Student: The target is a YbjQ family protein from Rhodococcus: MIIATTNDIPGARITQVFGQVFGLTVRSRNIGSSFGSMVKSVRGGELKGVTQLLHDARQEALQRLQAEAEAVGANAVIAFRFETNEYADSGVEVCAYGTAVTI

The starting minibinder is: MTIIFELTYNGKRYLVIAIRLSDRPDGYRVIIYELTDEGKKLIVNQVVTITIEGVDDPDEFRRFLRKIVRRVARKFIRILEENQ

Modelled complex:
Amino acid sequence: MIIATTNDIPGARITQVFGQVFGLTVRSRNIGSSFGSMVKSVRGGELKGVTQLLHDARQEALQRLQAEAEAVGANAVIAFRFETNEYADSGVEVCAYGTAVTI
Amino acid sequence: MTIIFELTYNGKRYLVIAIRLSDRPDGYRVIIYELTDEGKKLIVNQVVTITIEGVDDPDEFRRFLRKIVRRVARKFIRILEENQ
Repeated sequence: MIIATTNDIPGARITQVFGQVFGLTVRSRNIGSSFGSMVKSVRGGELKGVTQLLHDARQEALQRLQAEAEAVGANAVIAFRFETNEYADSGVEVCAYGTAVTI
Repeated sequence: MTIIFELTYNGKRYLVIAIRLSDRPDGYRVIIYELTDEGKKLIVNQVVTITIEGVDDPDEFRRFLRKIVRRVARKFIRILEENQ
């Protein structure tokens, strides 16, 4: 699967456009939301863990995007983007998206 | 488990449905219809992964899941409108 952030792939002709495909993953942890001082201490350790949660979420979102593109018969994704959100009490959200095509 | 709700985005109405998949851990099928006077138009039918840890109470889990699904739905709608 070829993935490009551009609207074309140099040296290739787009033969079919299937439309938008998405790979979205939310990884959420609910730790101590009712305890202010204890939550502050846990959030310090949880903040160190957020980097790992984000990494895992990015890998899962990308895998899902590729699976969705393959399911419609695409061999490439153009106009590829990652969007990442961190939510204090919701965790991390990663969305990979783009336009599924054949070349 | 199934989550169903309506939302409004940029003056348009949508019906959001999230169905928990039995054969994929933490997998949900998110279905979004745009609601018009003529009926419903399917705009999203995607599988997403939503992993929730530290919530054992079923009612709390459902409330948390609905919050996440609403954010997910708004993101899909925004992306489709910006790339239209």

Tutor: All structures and outcomes here are computed rather than measured, so they are plausible but unverified.

Student: Binder Thr49 pairs its strand backbone with target Leu24 and Val26 and touches Thr25. Is T49I bad news for binding?

Tutor: No, good news: predicted binding rises, and this candidate becomes the parent. Ile49 keeps those contacts and reaches target Glu60 and Arg64, probably because its larger hydrocarbon side chain suits their aliphatic stems. Binder Arg24 also gains a salt bridge to target Glu60, and binder Gln46 meets target Glu68.

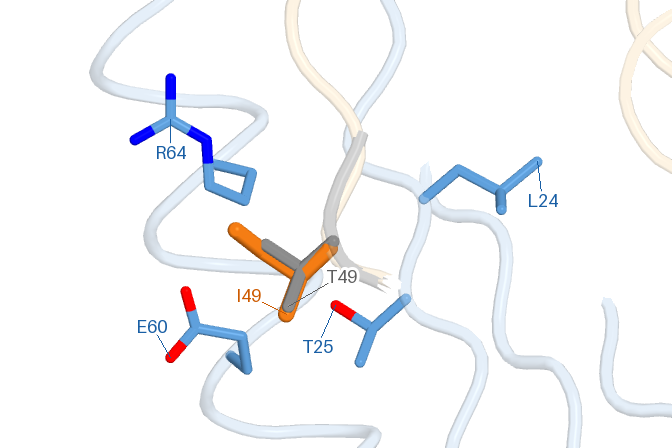
T49I, with the old side chain gray, the new one orange, and target Leu24, Thr25, Glu60 and Arg64 blue. Each close-up shows one of several predicted models, with close polar atoms joined by dashes; the discussion ignores those that don't recur across predictions.

Student: Next along the binder strand, Ile50 rests on target Val26. With I50T, would binding get stronger?

Tutor: No, it is predicted to weaken. Thr50 still meets Val26, but a smaller, polar group likely covers it less well. Binder Arg71 also loses its hydrogen bond to target Ser90.

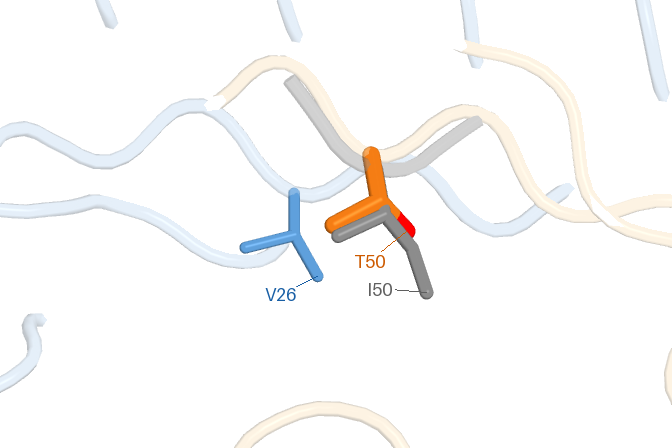
I50T beside target Val26.

Student: Binder loop residue Arg24 bridges to target Glu60 near the like-charged Arg64, while Phe76 in the binder helix covers target Phe22 and Leu24. Predict the consequence of R24W/F76M.

Tutor: Probably weaker engagement. Trp24 lies against target Arg64 without the salt bridge, and Met76 touches only Phe22. Either loss could matter.

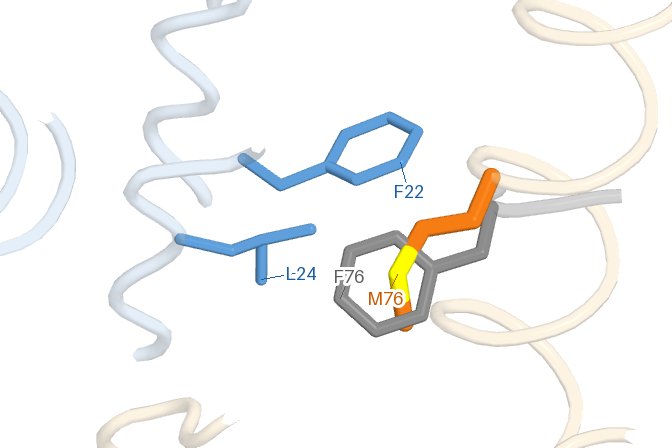
F76M beside target Phe22 and Leu24.

Student: On the binder helix, Arg71 touches target Tyr87 and hydrogen-bonds to Ser90, and Arg78 forms a salt bridge with target Glu83. Would R71L/R78Y mature affinity?

Tutor: No, predicted affinity erodes sharply, and the binder cannot be placed reliably. Removing positive charges beside an acidic patch may be why.

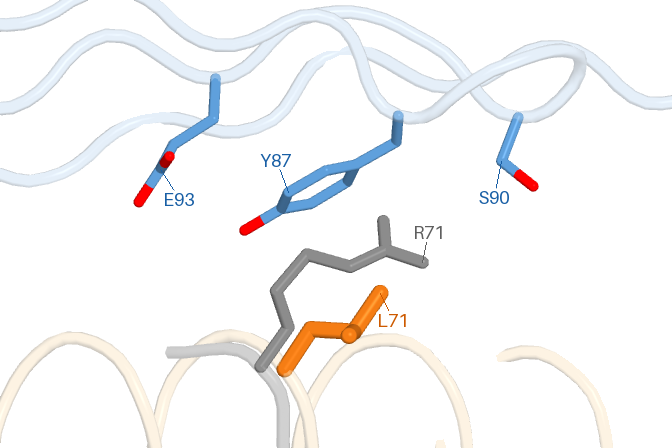
R71L with target Tyr87, Ser90 and Glu93.

Student: Binder Asp37 sits in a loop with no lasting target contact, and Phe76 covers target Phe22 and Leu24. Suppose D37G/F76M is introduced. What happens?

Tutor: Binding is expected to improve, and both swaps join the parent. Gly37 makes no lasting contact either, while flexible Met76 now reaches both Phe22 and Leu24. The contacts don't explain the gain, and neither swap can be credited alone.

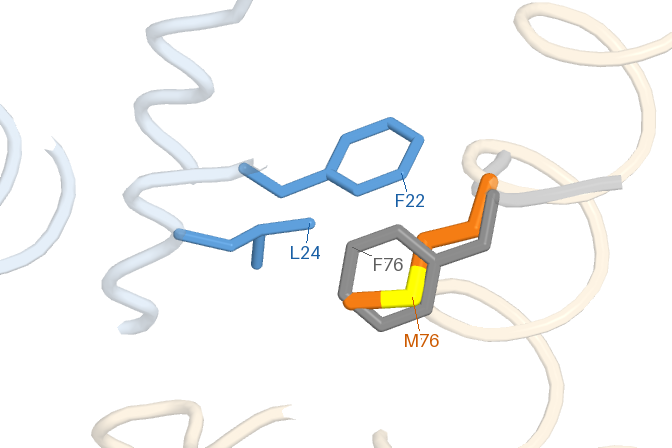
F76M with target Phe22 and Leu24.

Student: Binder loop residue Val55 grazes target Asn30. Frankly, is V55I bad news?

Tutor: No, the prediction is neutral, so the parent stays. Ile55 meets Asn30 more fully, but extra hydrocarbon against a polar amide seems to add little.

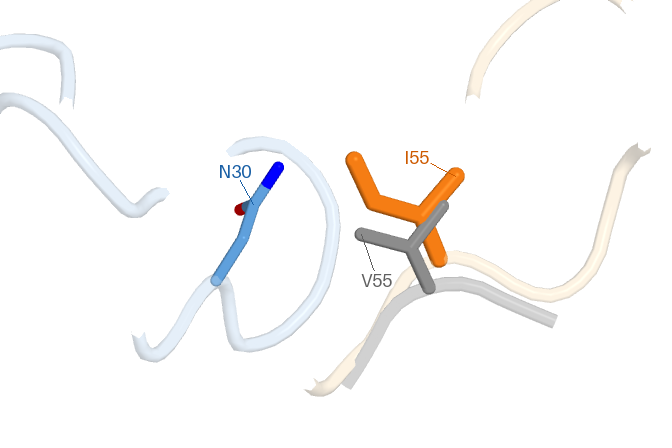
V55I beside target Asn30.

Student: Binder Arg78 pairs with target Glu83, and Leu80, late in the helix, touches target Gln20 and Phe22. If the binder carried R78H/L80S, would it bind more strongly?

Tutor: No, modelled binding weakens greatly. His78 has no stable partner, and Ser80 hydrogen-bonds to Gln20 but leaves Phe22. Binder Ile49, Arg71 and Met76 also lose target Arg64, Ser90 and Leu24, respectively. Giving up both charge and hydrophobic cover may unsettle the whole interface.

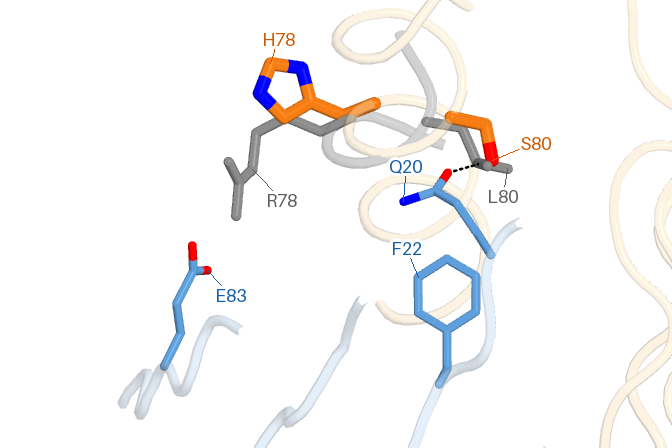
R78H/L80S with target Gln20, Phe22 and Glu83.

Student: On the binder strand, Gln46 hydrogen-bonds to target Phe22's backbone and touches Phe22 and Glu68. Its neighbour Val47 touches target Arg64 and bonds through its backbone to Glu68. What do you predict for Q46R/V47M?

Tutor: Probably far weaker engagement, with no dependable bound arrangement. Longer side chains may crowd this end of the strand, though their separate effects are unknown.

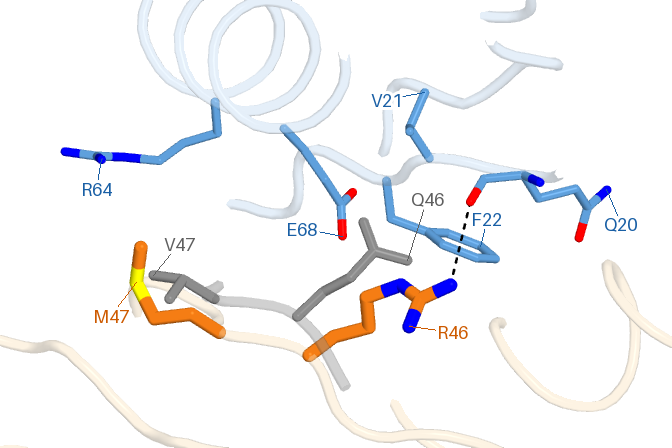
Q46R/V47M with target Gln20, Val21, Phe22, Arg64 and Glu68.

Student: Val72 in the binder helix sits against target Leu24. Would V72H count as affinity-maturing?

Tutor: No, computed affinity falls steeply, and no convincing complex emerges. A bulkier, polar ring probably fits badly against that leucine.

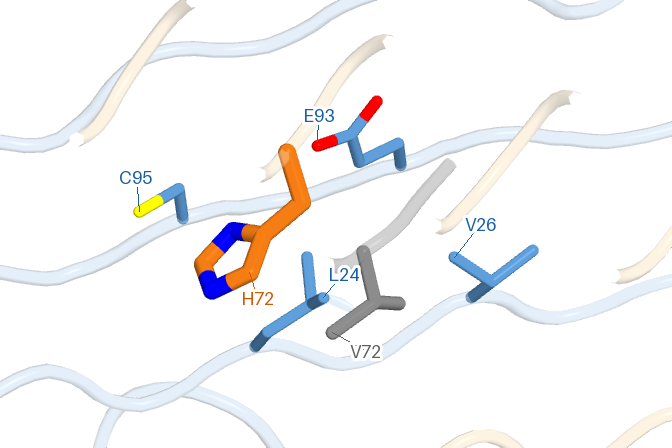
V72H with target Leu24, Val26, Glu93 and Cys95.

Student: Back to binder Ile50, on target Val26. Suppose the swap is I50F?

Tutor: Binding is expected to weaken. Phe50 still touches Val26, and binder Thr51 gains target Arg27, so the contacts alone don't explain it. Since threonine also does worse, isoleucine's size and shape may matter alongside its hydrophobicity.

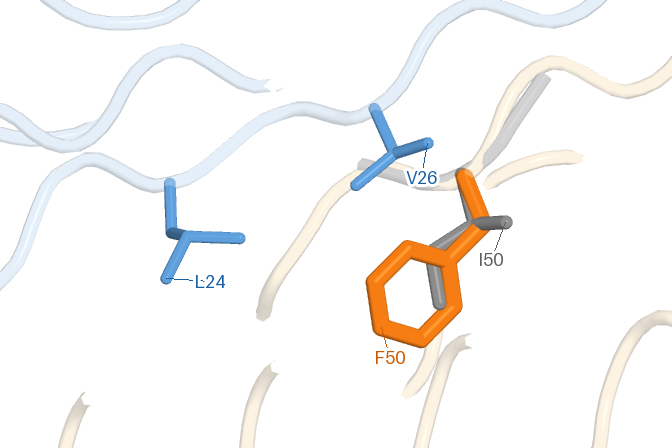
I50F beside target Leu24 and Val26.

Student: Binder Ile49 pairs with the target strand and touches its Thr25, plus target Glu60 and Arg64. Binder Arg78 bridges to target Glu83. Is I49Y/R78L bad news?

Tutor: Yes, predicted binding suffers badly, leaving no trustworthy placement. Tyrosine may be too bulky, and leucine cannot form the salt bridge. Each candidate replacing Arg78 so far fares far worse, but always with a second swap.

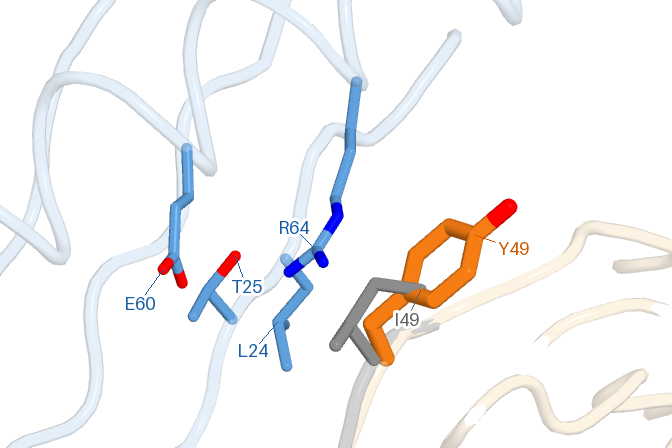
I49Y with target Leu24, Thr25, Glu60 and Arg64.

Student: In this parent, binder Arg71 has a salt bridge to target Asp89 and a hydrogen bond to Ser90. Would R71M strengthen binding?

Tutor: No, it weakens in the prediction. Met71 leans on target Tyr87, which apparently cannot replace those polar bonds. Binder Thr51 gains target Arg27, while binder Ile49 loses target Arg64.

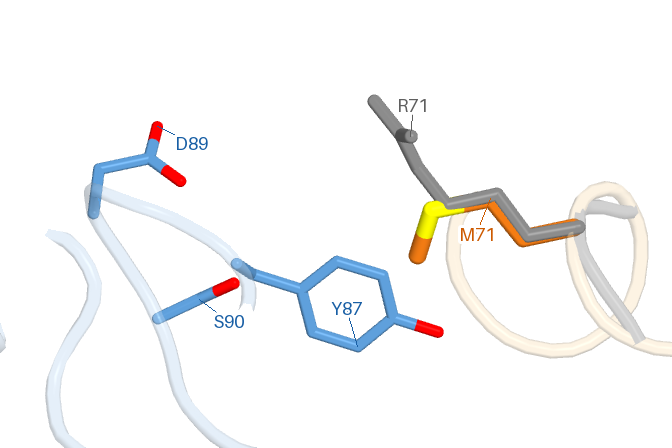
R71M with target Tyr87, Asp89 and Ser90.

Student: Predict the consequence of R71L alone, replacing that same partner of target Asp89 and Ser90.

Tutor: Probably weaker engagement. Leu71 also settles against target Tyr87, and binder Ile49 again loses target Arg64, suggesting this site needs arginine's polar tip. The drop is milder than with R71L/R78Y, which hints that R78Y adds harm, although the parents differ.

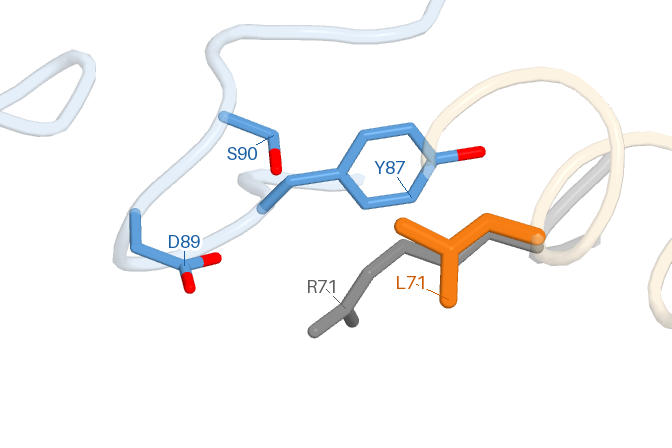
R71L with target Tyr87, Asp89 and Ser90.

Student: Binder helix residue Phe64 only brushes target Asp89. Would F64M mature affinity?

Tutor: No, predicted affinity stays about flat, and the parent is kept. Met64 touches target Asn30, and binder Thr51 gains target Arg27. One modest contact may simply substitute for another.

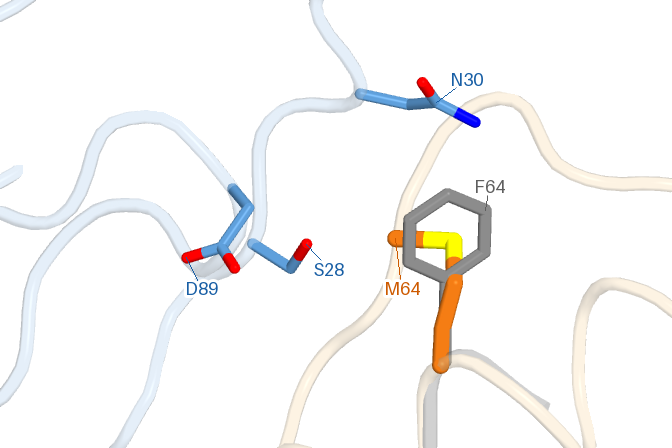
F64M with target Ser28, Asn30 and Asp89.

Student: Ile79 in the binder helix lies against target Phe22 and Tyr97. What would happen with I79T?

Tutor: Binding is expected to weaken greatly. Thr79 still touches both rings, but its hydroxyl and smaller surface likely suit this aromatic patch poorly. Binder Ile50 also loses target Val26.

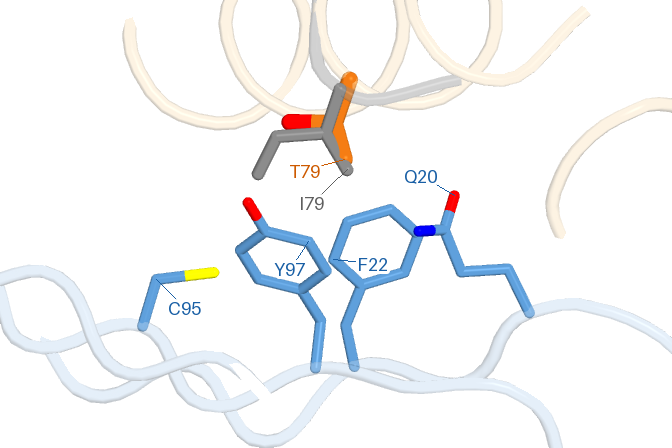
I79T with target Gln20, Phe22, Cys95 and Tyr97.

Student: Binder Gln46 bonds to target Phe22's backbone and touches Phe22 and Glu68. Is Q46N bad news for binding?

Tutor: No, good news: predicted binding rises, and the swap is kept. Asn46 makes the same contacts, while binder Leu80 loses target Phe22. The shorter amide may hold its bond with less flexibility to give up, but the contacts show no clear cause.

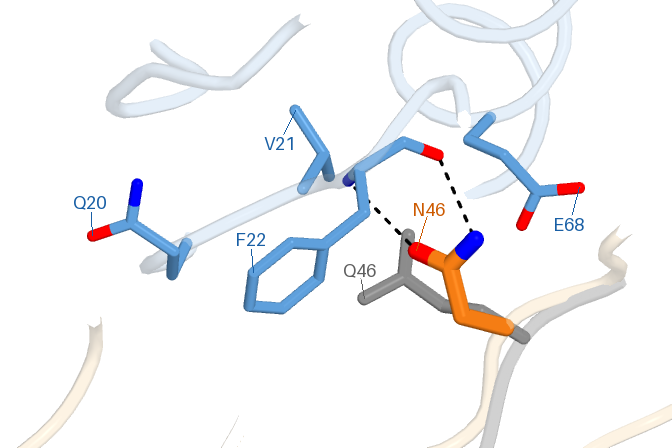
Q46N with target Gln20, Val21, Phe22 and Glu68.

Student: Which candidate is best overall?

Tutor: The one carrying D37G/Q46N/T49I/F76M, predicted to be far better than the start, with a confidently modelled interface: MTIIFELTYNGKRYLVIAIRLSDRPDGYRVIIYELTGEGKKLIVNNVVIITIEGVDDPDEFRRFLRKIVRRVARKMIRILEENQ

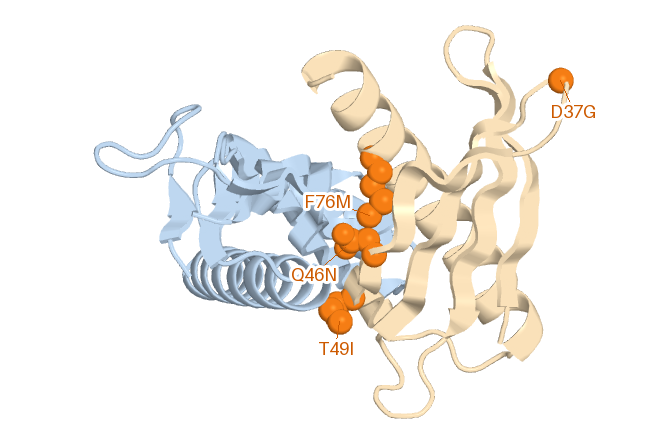
The final complex, with the target pale blue, the binder pale orange and side chains that differ from the start as orange spheres.

Student: So what does this target want from a binder?

Tutor: The predictions favor a binder strand whose residues 49, 51 and 53 pair backbones with target Leu24, Val26, Ser28 and Asn30. Along it, they prefer a short amide at 46 and isoleucine at 49 and 50.

On the binder helix, they favor hydrophobic Val72, Met76 and Ile79 over the target's Leu24, Phe22 and Tyr97 patch. Positive side chains border these: binder Arg71 meets target Asp89 and Ser90, while binder Lys75 and Arg78, neither tested alone, meet target Glu83.

They disfavor threonine or phenylalanine at binder position 50, polar replacements at 72 and 79, and hydrophobic replacements at 71. Paired swaps also suggest caution about removing binder Arg24, Arg78 or Leu80, or enlarging binder residues 46 and 47.